# Editing an antibody Fv against a Lysinibacillus ORF6C domain-containing protein

The target is an ORF6C domain-containing protein from Lysinibacillus: MPVLQQGECRRLRTAIGARIYQLTTIKGAQGPLYKALYSALKERYHVDSYSSIHPKDLQDAIRFVESWKG

The starting Fv has a heavy chain (HC) and a light chain (LC), each numbered sequentially: VH: QVQLKESGPGLVAPSQSLSITCTVSGFSLTSNDVHWVRQPPGKGLEWLGVIYILGNPLYNSALMSRLSINRDNSKSQVFLKLNSLQTDDTAIYYCAREPVDKDVDFDYWGQGTLVTVSA VL: DIQMTQSPASLSASVGETVTITCRASENIRNFLAWYQHKQGKSPQLLVYNANNLAEGVPSRFSGSGSGTQFSLKINSLQPEDFGSYYCQHDDSLEITFGGGTKLEIK

Co-folded model of the target and the binder:
């Protein structure tokens, strides 16, 4: 089963980081938000790691992250 | 002709702040992440943090209370600031590039700049 | 936080020998592991990415292997320019961690 390659994982992590930074710039508040967003990704795509998302879902995952509210 | 070059203060007293500038050429900060890594004398490499292509930083959690990373895209510069220096912050400090469009890690590094924290 | 345990810490070998350096991750990191060479007075240089892909310009006597939690860097037929320090690094999480390093010295 195909999964995200290193560069694709990097692109998704970039989107995650940018979204968390939009939600808050307070360093102490970012940790819980990262944890919640990674969990939301795993639940949405039924995977045990964000890196196991199918490559065909990468753009959907990025859009999900970009609109994620916390 | 990808290049990164660190410029730092050399010698700094404890409790003061360290500021290092990484000047880059041959690539854009909007398509490449820039990482900061240090090596204390006689020790290994320690990752400090990154500034991503969208301008948001991420820090080593052990240092994040003292550390900030910023950039100026128009000057092709990335800045590292480390507050409340102690002698064990003595290290060679590097900046390194990670392209976002390739499956490589830190493919280009600066030459490094030695910072000594001494009373 | 993913921790990287690298061994041995120090290794002596002669030109022409084959050596292997190992790296162990505290969690499954798939193949998201890089190897760097770091010679004193120089910048680190990327050798291997994705556990087994040689970086551009790296001689074929270097090879990486492993996946999951166990990884190796093999250097066949050591040359004088290969002596220095070697570091593994994971790239499977937000924070980056390097192994403790291996100093490869001439015997």
């Amino acid at each position: 089963m195909p999964v995200l390659q290193q560069g694709e994982c990097r692109r998704l992590r970039t989107a995650i980081g940018a979204r968390i930074y939009q939600l808050t710039t307070i360093k102490g508040a970012q940790g819980p938000l990262y944890k919640a967003l990674y969990s939301a990704l795993k639940e949405r795509y039924h995977v045990d790691s964000y890196s196991s998302i199918h490559p065909k879902d990468l753009q959907d995952a990025i859009r999900f992250v970009e609109s994620w509210k916390g | 002709q990808v290049q990164l070059k660190e410029s730092g203060p050399g010698l700094v007293a404890p409790s003061q702040s360290l500021s290092i500038t990484c000047t880059v050429s041959g690539f854009s900060l909007t398509s490449n992440d820039v990482h900061w890594v240090r090596q204390p004398p006689g020790k290994g490499l320690e990752w400090l943090g990154v500034i991503y292509i969208l301008g948001n930083p991420l820090y080593n959690s052990a240092l994040m209370s003292r550390l900030s990373i910023n950039r100026d895209n128009s000057k092709s510069q990335v800045f590292l600031k480390l507050n409340s220096l102690q002698t064990d912050d003595t290290a060679i400090y590097y900046c390194a590039r990670e392209p976002v469009d390739k499956d490589v890690d830190f493919d280009y590094w600066g030459q490094g700049t030695l910072v000594t924290v001494s009373a | 936080d993913i921790q990287m345990t690298q061994s041995p810490a120090s290794l002596s070998a002669s030109v022409g020998e084959t050596v292997t350096i190992t790296c162990r991750a505290s969690e499954n990191i798939r193949n998201f592991l890089a190897w760097y060479q770091h010679k004193q007075g120089k910048s680190p240089q990327l050798l291997v990415y994705n556990a087994n892909n040689l970086a551009e310009g790296v001689p074929s006597r270097f090879s990486g292997s492993g996946s999951g939690t166990q990884f190796s860097l093999k250097i066949n037929s050591l040359q004088p320019e290969d002596f220095g320090s070697y570091y593994c690094q994971h790239d499977d999480s937000l924070e980056i961690t390097f192994g403790g390093g291996t100093k490869l010295e001439i015997k």

All structures and binding effects described here are computed predictions, not measurements.

## LC R30K

LC R30K lowers predicted affinity relative to the starting design, which serves as the template. In CDR-L1, the arginine hydrogen-bonds to the backbone of target L4 and S51. Lysine instead rests against target S51 and bonds to S52, while LC N50 loses its hydrogen bond to target Q6. The charge is preserved, but in this setting a single amino group may be a poor substitute for arginine's broad, branched tip.

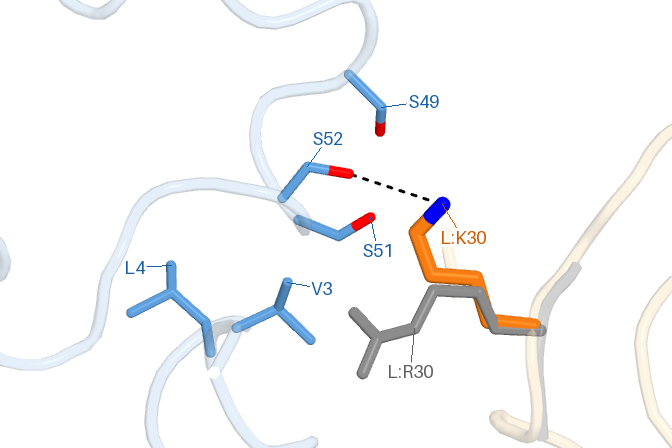
LC R30K near target L4, S51 and S52, with the old side chain in gray, the new one in orange and target residues in blue. The close-ups each come from a single predicted structure, whose polar contacts are dashed; the text counts only contacts that most of the models share.

## HC L54Y and LC D92G

With HC L54Y and LC D92G together, the design ranks about level with the template. Tyrosine in CDR-H2 covers target T14 and A18, just as leucine does. In CDR-L3, the aspartate only grazes target R13, Y50 and S51, and glycine makes no lasting contact, although nearby LC L94 now meets target R13. Little seems to be given up at either site, and neither edit is kept.

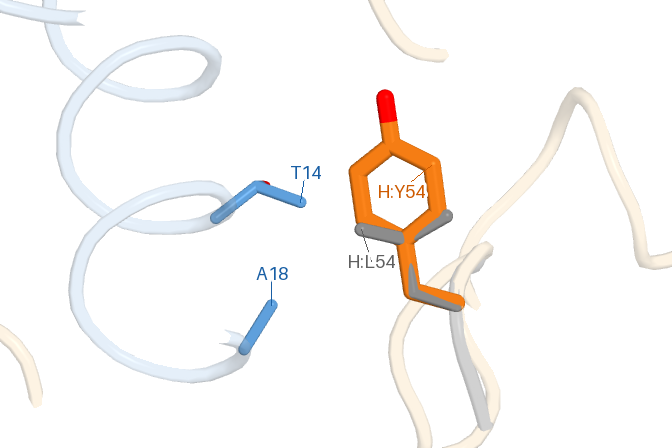
HC L54Y beside target T14 and A18.

## HC Y59F

Predicted affinity is essentially unchanged by HC Y59F. This CDR-H2 position lies against target K27 with either ring. Phenylalanine is tyrosine without the hydroxyl, so that group appears to contribute little here. The template keeps its tyrosine.

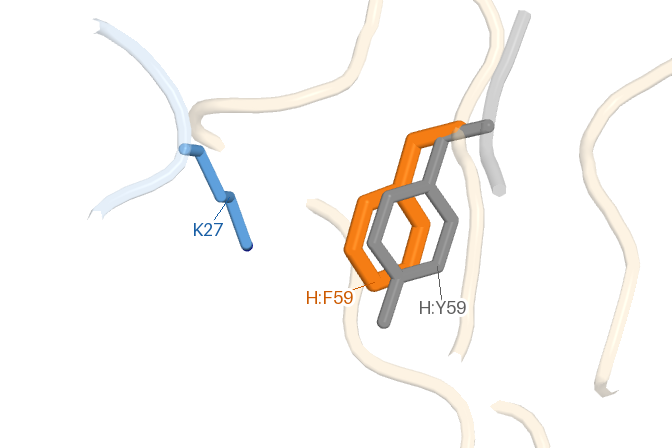
HC Y59F beside target K27.

## HC Y59D

HC Y59D ranks higher and becomes the new template. Where the ring simply leans on target K27, aspartate forms a salt bridge with it. The gain comes even though HC L58 loses contact with target Y34 and LC L94 with target Y38. A lysine offers both a greasy stem and a charged tip, and pairing with the tip appears to be worth more at this site.

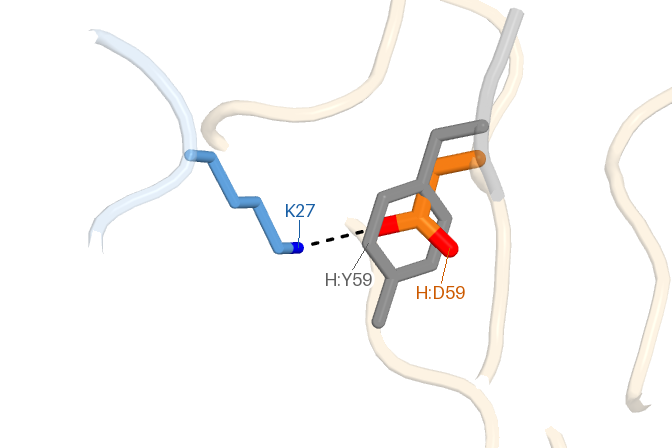
HC Y59D beside target K27.

## HC L54Y and LC D92W

Combining HC L54Y with LC D92W leaves predicted affinity about where it was. The tyrosine again takes over leucine's contacts with target T14 and A18. Tryptophan engages more than the aspartate does, lying against target S51 and bonding through its backbone to target Y50. LC F32 also reaches target Q5, and LC D91 gains contacts with target Q6 and R13. A busier interface need not rank higher, and the template stands.

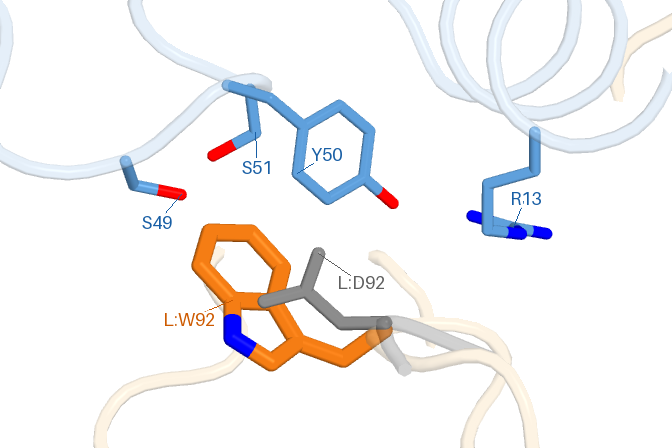
LC D92W among target R13, S49, Y50 and S51.

## HC E98W

HC E98W ranks about the same as the template and is not adopted. The CDR-H3 glutamate both touches target R10 and forms a salt bridge with it, whereas tryptophan keeps only the packing. A backbone hydrogen bond to target R10 is lost at HC P99 and gained at HC D103, and HC L54 leaves target T14 and A18. The salt bridge from position 98 therefore seems dispensable.

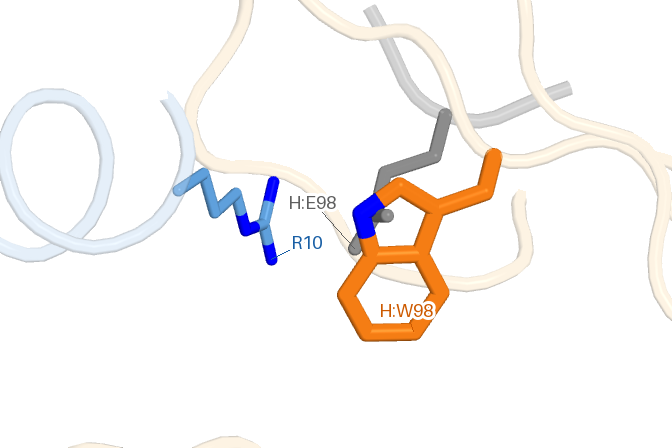
HC E98W beside target R10.

## HC E98R

Predicted affinity is higher with HC E98R, which joins HC Y59D in the template. Arginine still lies against target R10, but the salt bridge gives way to a positive charge close to target R10 and R13. HC D105 also loses its hydrogen bond to target Q6. These contacts do not explain the gain. Arginines can stack, and nearby binder aspartates might soften the repulsion, but that is conjecture.

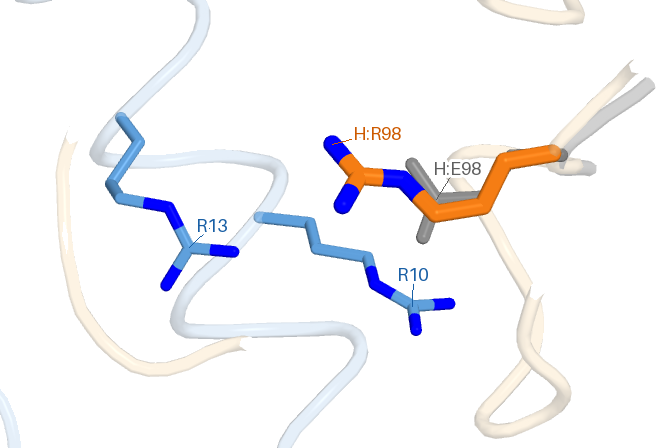
HC E98R near target R10 and R13.

## HC N56M

The design carrying HC N56M ranks lower, so asparagine stays. In CDR-H2, its amide hydrogen-bonds to the backbone of target G17 and sits against Y21. Methionine spreads across target T14, G17, A18 and Y21 without that bond, while HC I53 loses target T14 and HC L54 loses target A18. The flexible side chain may be taking over surface from its neighbours, with too little return for the polar contact it gives up.

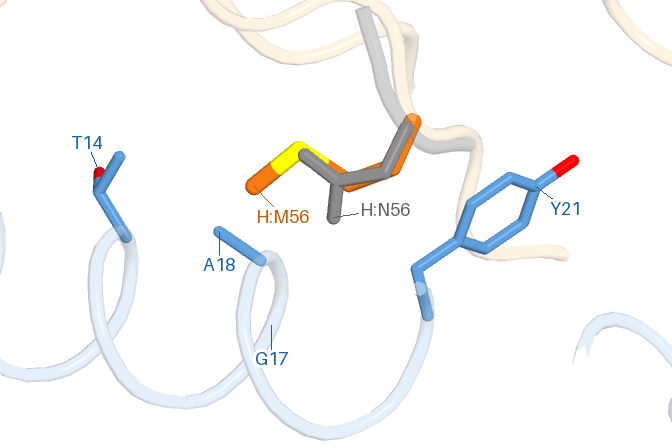
HC N56M among target T14, G17, A18 and Y21.

## HC D105Y and LC S93G

HC D105Y paired with LC S93G ranks far lower, and both are dropped. In the template, the CDR-H3 aspartate forms a salt bridge with target R10, while the CDR-L3 serine merely brushes target R13. The edited Fv cannot be placed reliably on the target, so there are no new contacts to read. Replacing a charge partner with a bulky ring is a plausible cause, but glycine could also loosen CDR-L3, and the pair cannot be separated.

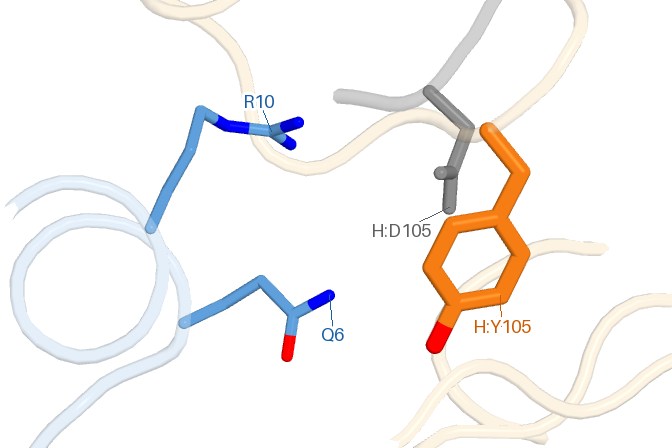
HC D105Y with target Q6 and R10.

## HC V104D

HC V104D makes no appreciable difference to predicted affinity. This CDR-H3 residue hydrogen-bonds to target R10 through its backbone, which aspartate does just as valine does. The added negative charge forms no salt bridge, so merely placing an acid near an arginine seems insufficient. Valine remains in the template.

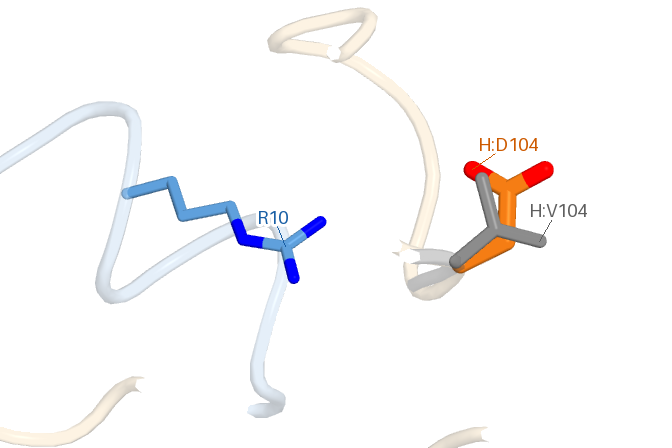
HC V104D beside target R10.

## HC P57T and HC R98E

Predicted affinity is far lower when HC P57T is combined with HC R98E, and the template is retained. The first edit removes a CDR-H2 proline that rests against target Y21. The second restores the original glutamate near target R10. No dependable binding arrangement emerges. Undoing a favorable edit should cost something, but earlier designs bind in the model with that glutamate, which casts suspicion on the loss of proline.

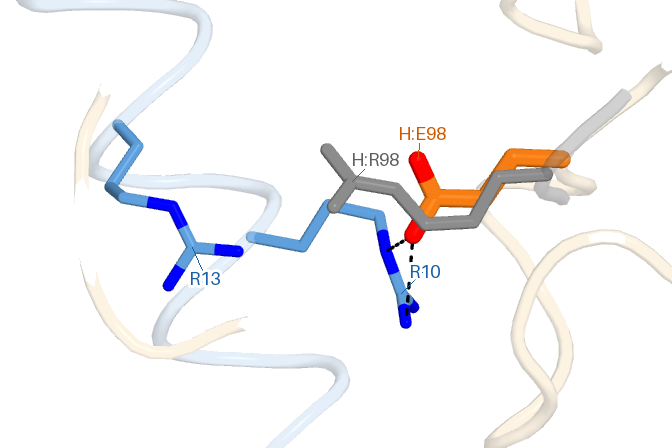
HC R98E with target R10 and R13.

## HC N56Y and LC S93K

Together, HC N56Y and LC S93K rank on a par with the template and are not carried forward. Tyrosine gives up the hydrogen bond to target G17 and lies against target A18 and Y21, while HC L54 loses its contact with A18. Lysine, in place of a serine that hardly reaches target R13, contacts target Y50 and makes backbone hydrogen bonds to R13 and Y50. Either both edits are neutral or one offsets the other, so the G17 bond is not indispensable in every setting.

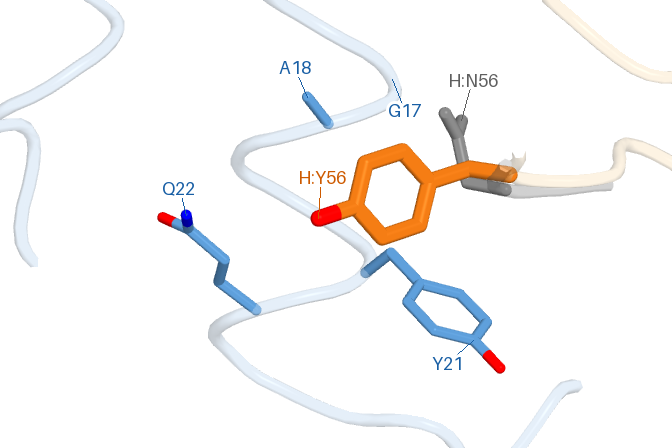
HC N56Y among target G17, A18, Y21 and Q22.

## HC D103E

With HC D103E, predicted affinity holds steady. The CDR-H3 aspartate hydrogen-bonds to the backbone of target G7. Glutamate, longer by a methylene, preserves that bond and also touches target Q6. The site seems to accommodate the extra length without rewarding it, and the template is unchanged.

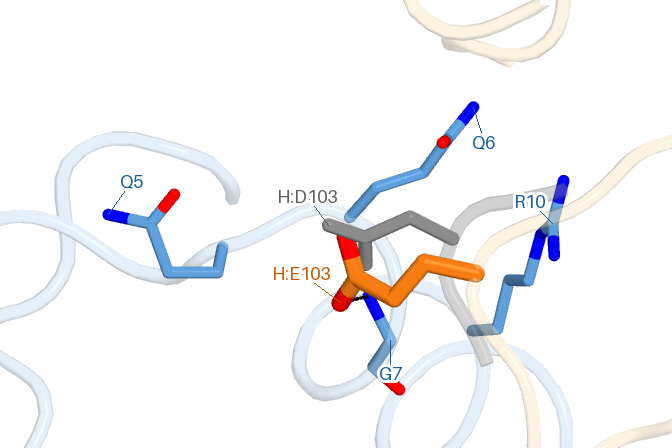
HC D103E near target Q5, Q6, G7 and R10.

## HC D103Y and LC D91Y

The design with HC D103Y and LC D91Y ranks far lower and is set aside. In the template, HC D103 bonds to the backbone of target G7, while LC D91 in CDR-L3 hydrogen-bonds to target Q6 and forms salt bridges with R10 and R13. With both tyrosines, the position of the Fv on the target is uncertain. Lost charge pairing and added bulk are both plausible causes, and this design alone cannot apportion them.

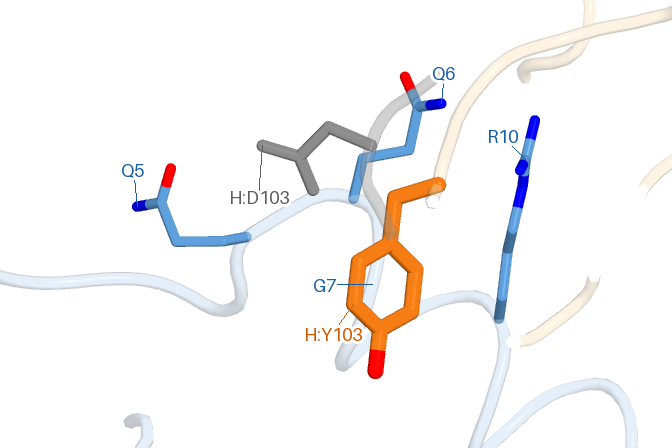
HC D103Y with target Q5, Q6, G7 and R10.

## LC D91Y

On its own, LC D91Y gives lower predicted affinity, so the aspartate is kept. Tyrosine lies against target Q6 but loses the hydrogen bond to it and the salt bridges to R10 and R13. HC D105 also loses its bridge to target R10, and HC L54 its contact with target A18. Regained contacts, HC L58 with target Y34 and LC N50 with target Q6, do not compensate. LC D91 probably anchors a wider charged network. The drop is smaller than with both tyrosines, suggesting that HC D103Y adds harm in that pair.

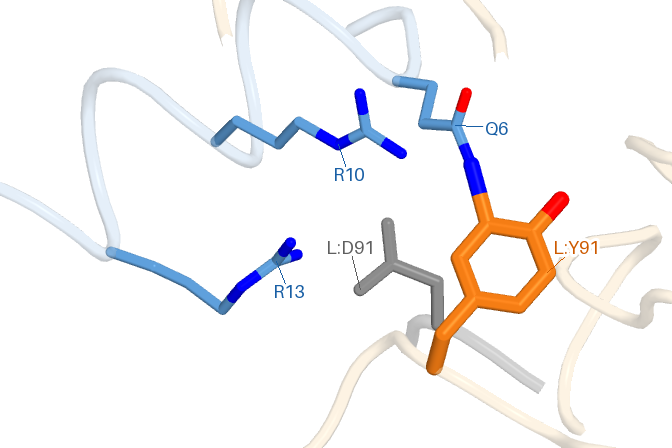
LC D91Y near target Q6, R10 and R13.

## HC P57T

HC P57T alone ranks far lower, and proline stays. Its ring sits against target Y21, which threonine scarcely reaches. HC L54 also loses target T14, though LC N50 regains its hydrogen bond to target Q6. Proline pairs well with aromatic rings and restricts the backbone, so it may both supply a contact and hold CDR-H2 in shape. This edit is enough for a large loss without the accompanying HC R98E tried earlier.

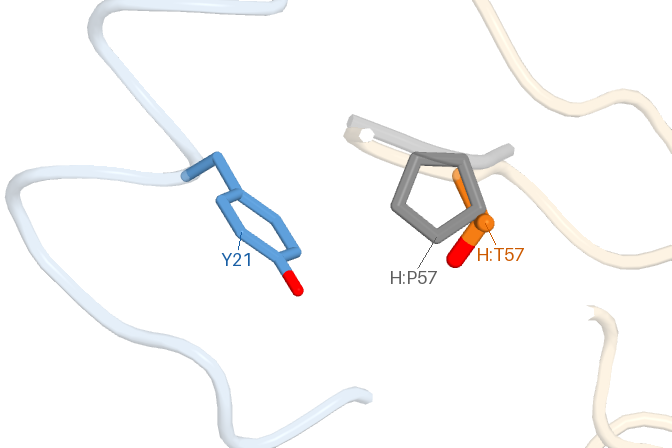
HC P57T beside target Y21.

## HC D103N

Predicted affinity stays about the same with HC D103N, which is not retained. Asparagine is close to aspartate in shape but neutral, and it keeps the hydrogen bond to the backbone of target G7. Taken with the glutamate result, this suggests that the position needs a hydrogen-bonding group more than a negative charge.

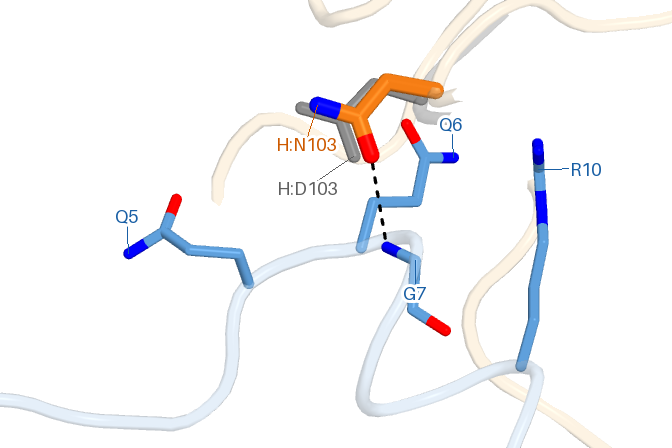
HC D103N near target Q5, Q6, G7 and R10.

## LC R30K and LC D92E

LC R30K together with LC D92E ranks higher, and both enter the template. Lysine trades arginine's bonds to the backbone of target L4 and S51 for a hydrogen bond and close contact with S51. Glutamate, where aspartate makes only glancing contact, hydrogen-bonds to target S49 and S51 and, through its backbone, to Y50. LC F32 gains target Q5, and LC L94 gains target R13.

The longer acid plausibly reaches polar partners that aspartate misses. However, LC D92E is never tested alone, and LC R30K alone ranks lower on an earlier template, so the gain belongs to the pair.

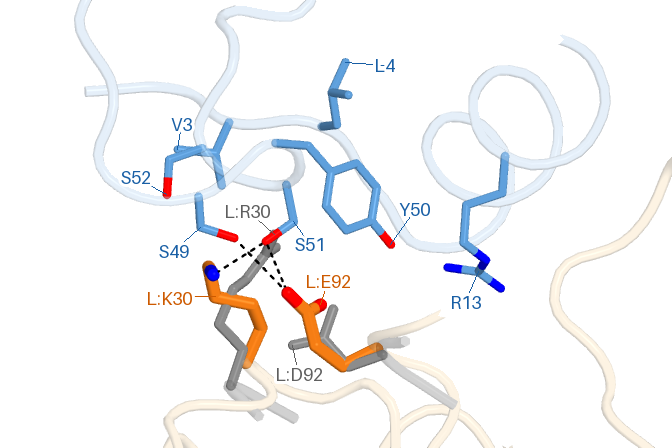
LC R30K and LC D92E near target L4, R13, S49, Y50, S51 and S52.

## The resulting design

The best design carries HC Y59D, HC E98R, LC R30K and LC D92E. Its predicted affinity is far higher than that of the starting Fv, and its interface is modelled with confidence.

Its sequence is: VH: QVQLKESGPGLVAPSQSLSITCTVSGFSLTSNDVHWVRQPPGKGLEWLGVIYILGNPLDNSALMSRLSINRDNSKSQVFLKLNSLQTDDTAIYYCARRPVDKDVDFDYWGQGTLVTVSA VL: DIQMTQSPASLSASVGETVTITCRASENIKNFLAWYQHKQGKSPQLLVYNANNLAEGVPSRFSGSGSGTQFSLKINSLQPEDFGSYYCQHDESLEITFGGGTKLEIK

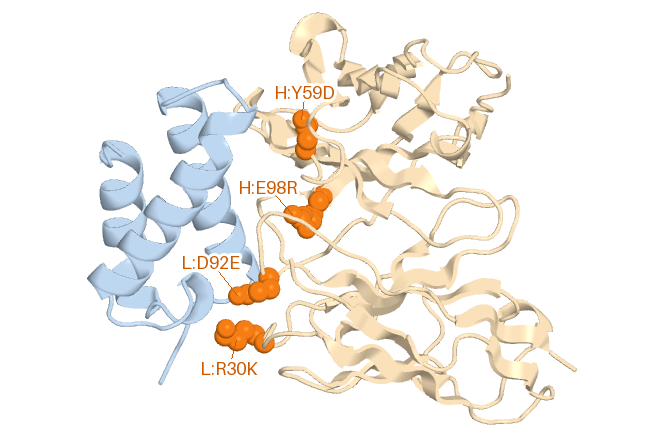
The whole final complex, with the target in pale blue, the binder in pale orange and side chains that differ from the start as orange spheres.

## What this target wants from a binder

Around target Q6, R10 and R13, the predictions favor an aspartate at LC 91. They also support keeping HC D105, though it is only changed as part of a pair. Not every nearby position benefits from an acid: aspartate adds nothing at HC 104, and arginine outranks glutamate at HC 98 for reasons the contacts leave open. At HC 103, aspartate, glutamate and asparagine all serve to bond with target G7.

At target Y21, the predictions strongly favor proline at HC 57 over threonine, with asparagine at HC 56 preferred to methionine. Target K27, which also bonds to the framework backbone at HC M64 and L67, is better met by aspartate at HC 59 than by an aromatic ring. Along target S49 to S51, lysine at LC 30 and glutamate at LC 92 are favored together.

The predictions argue against losing the CDR-H2 proline, putting tyrosine in place of the acids around target R10, or making LC R30K by itself. Extra bulk and extra contacts alone bring no predicted gain.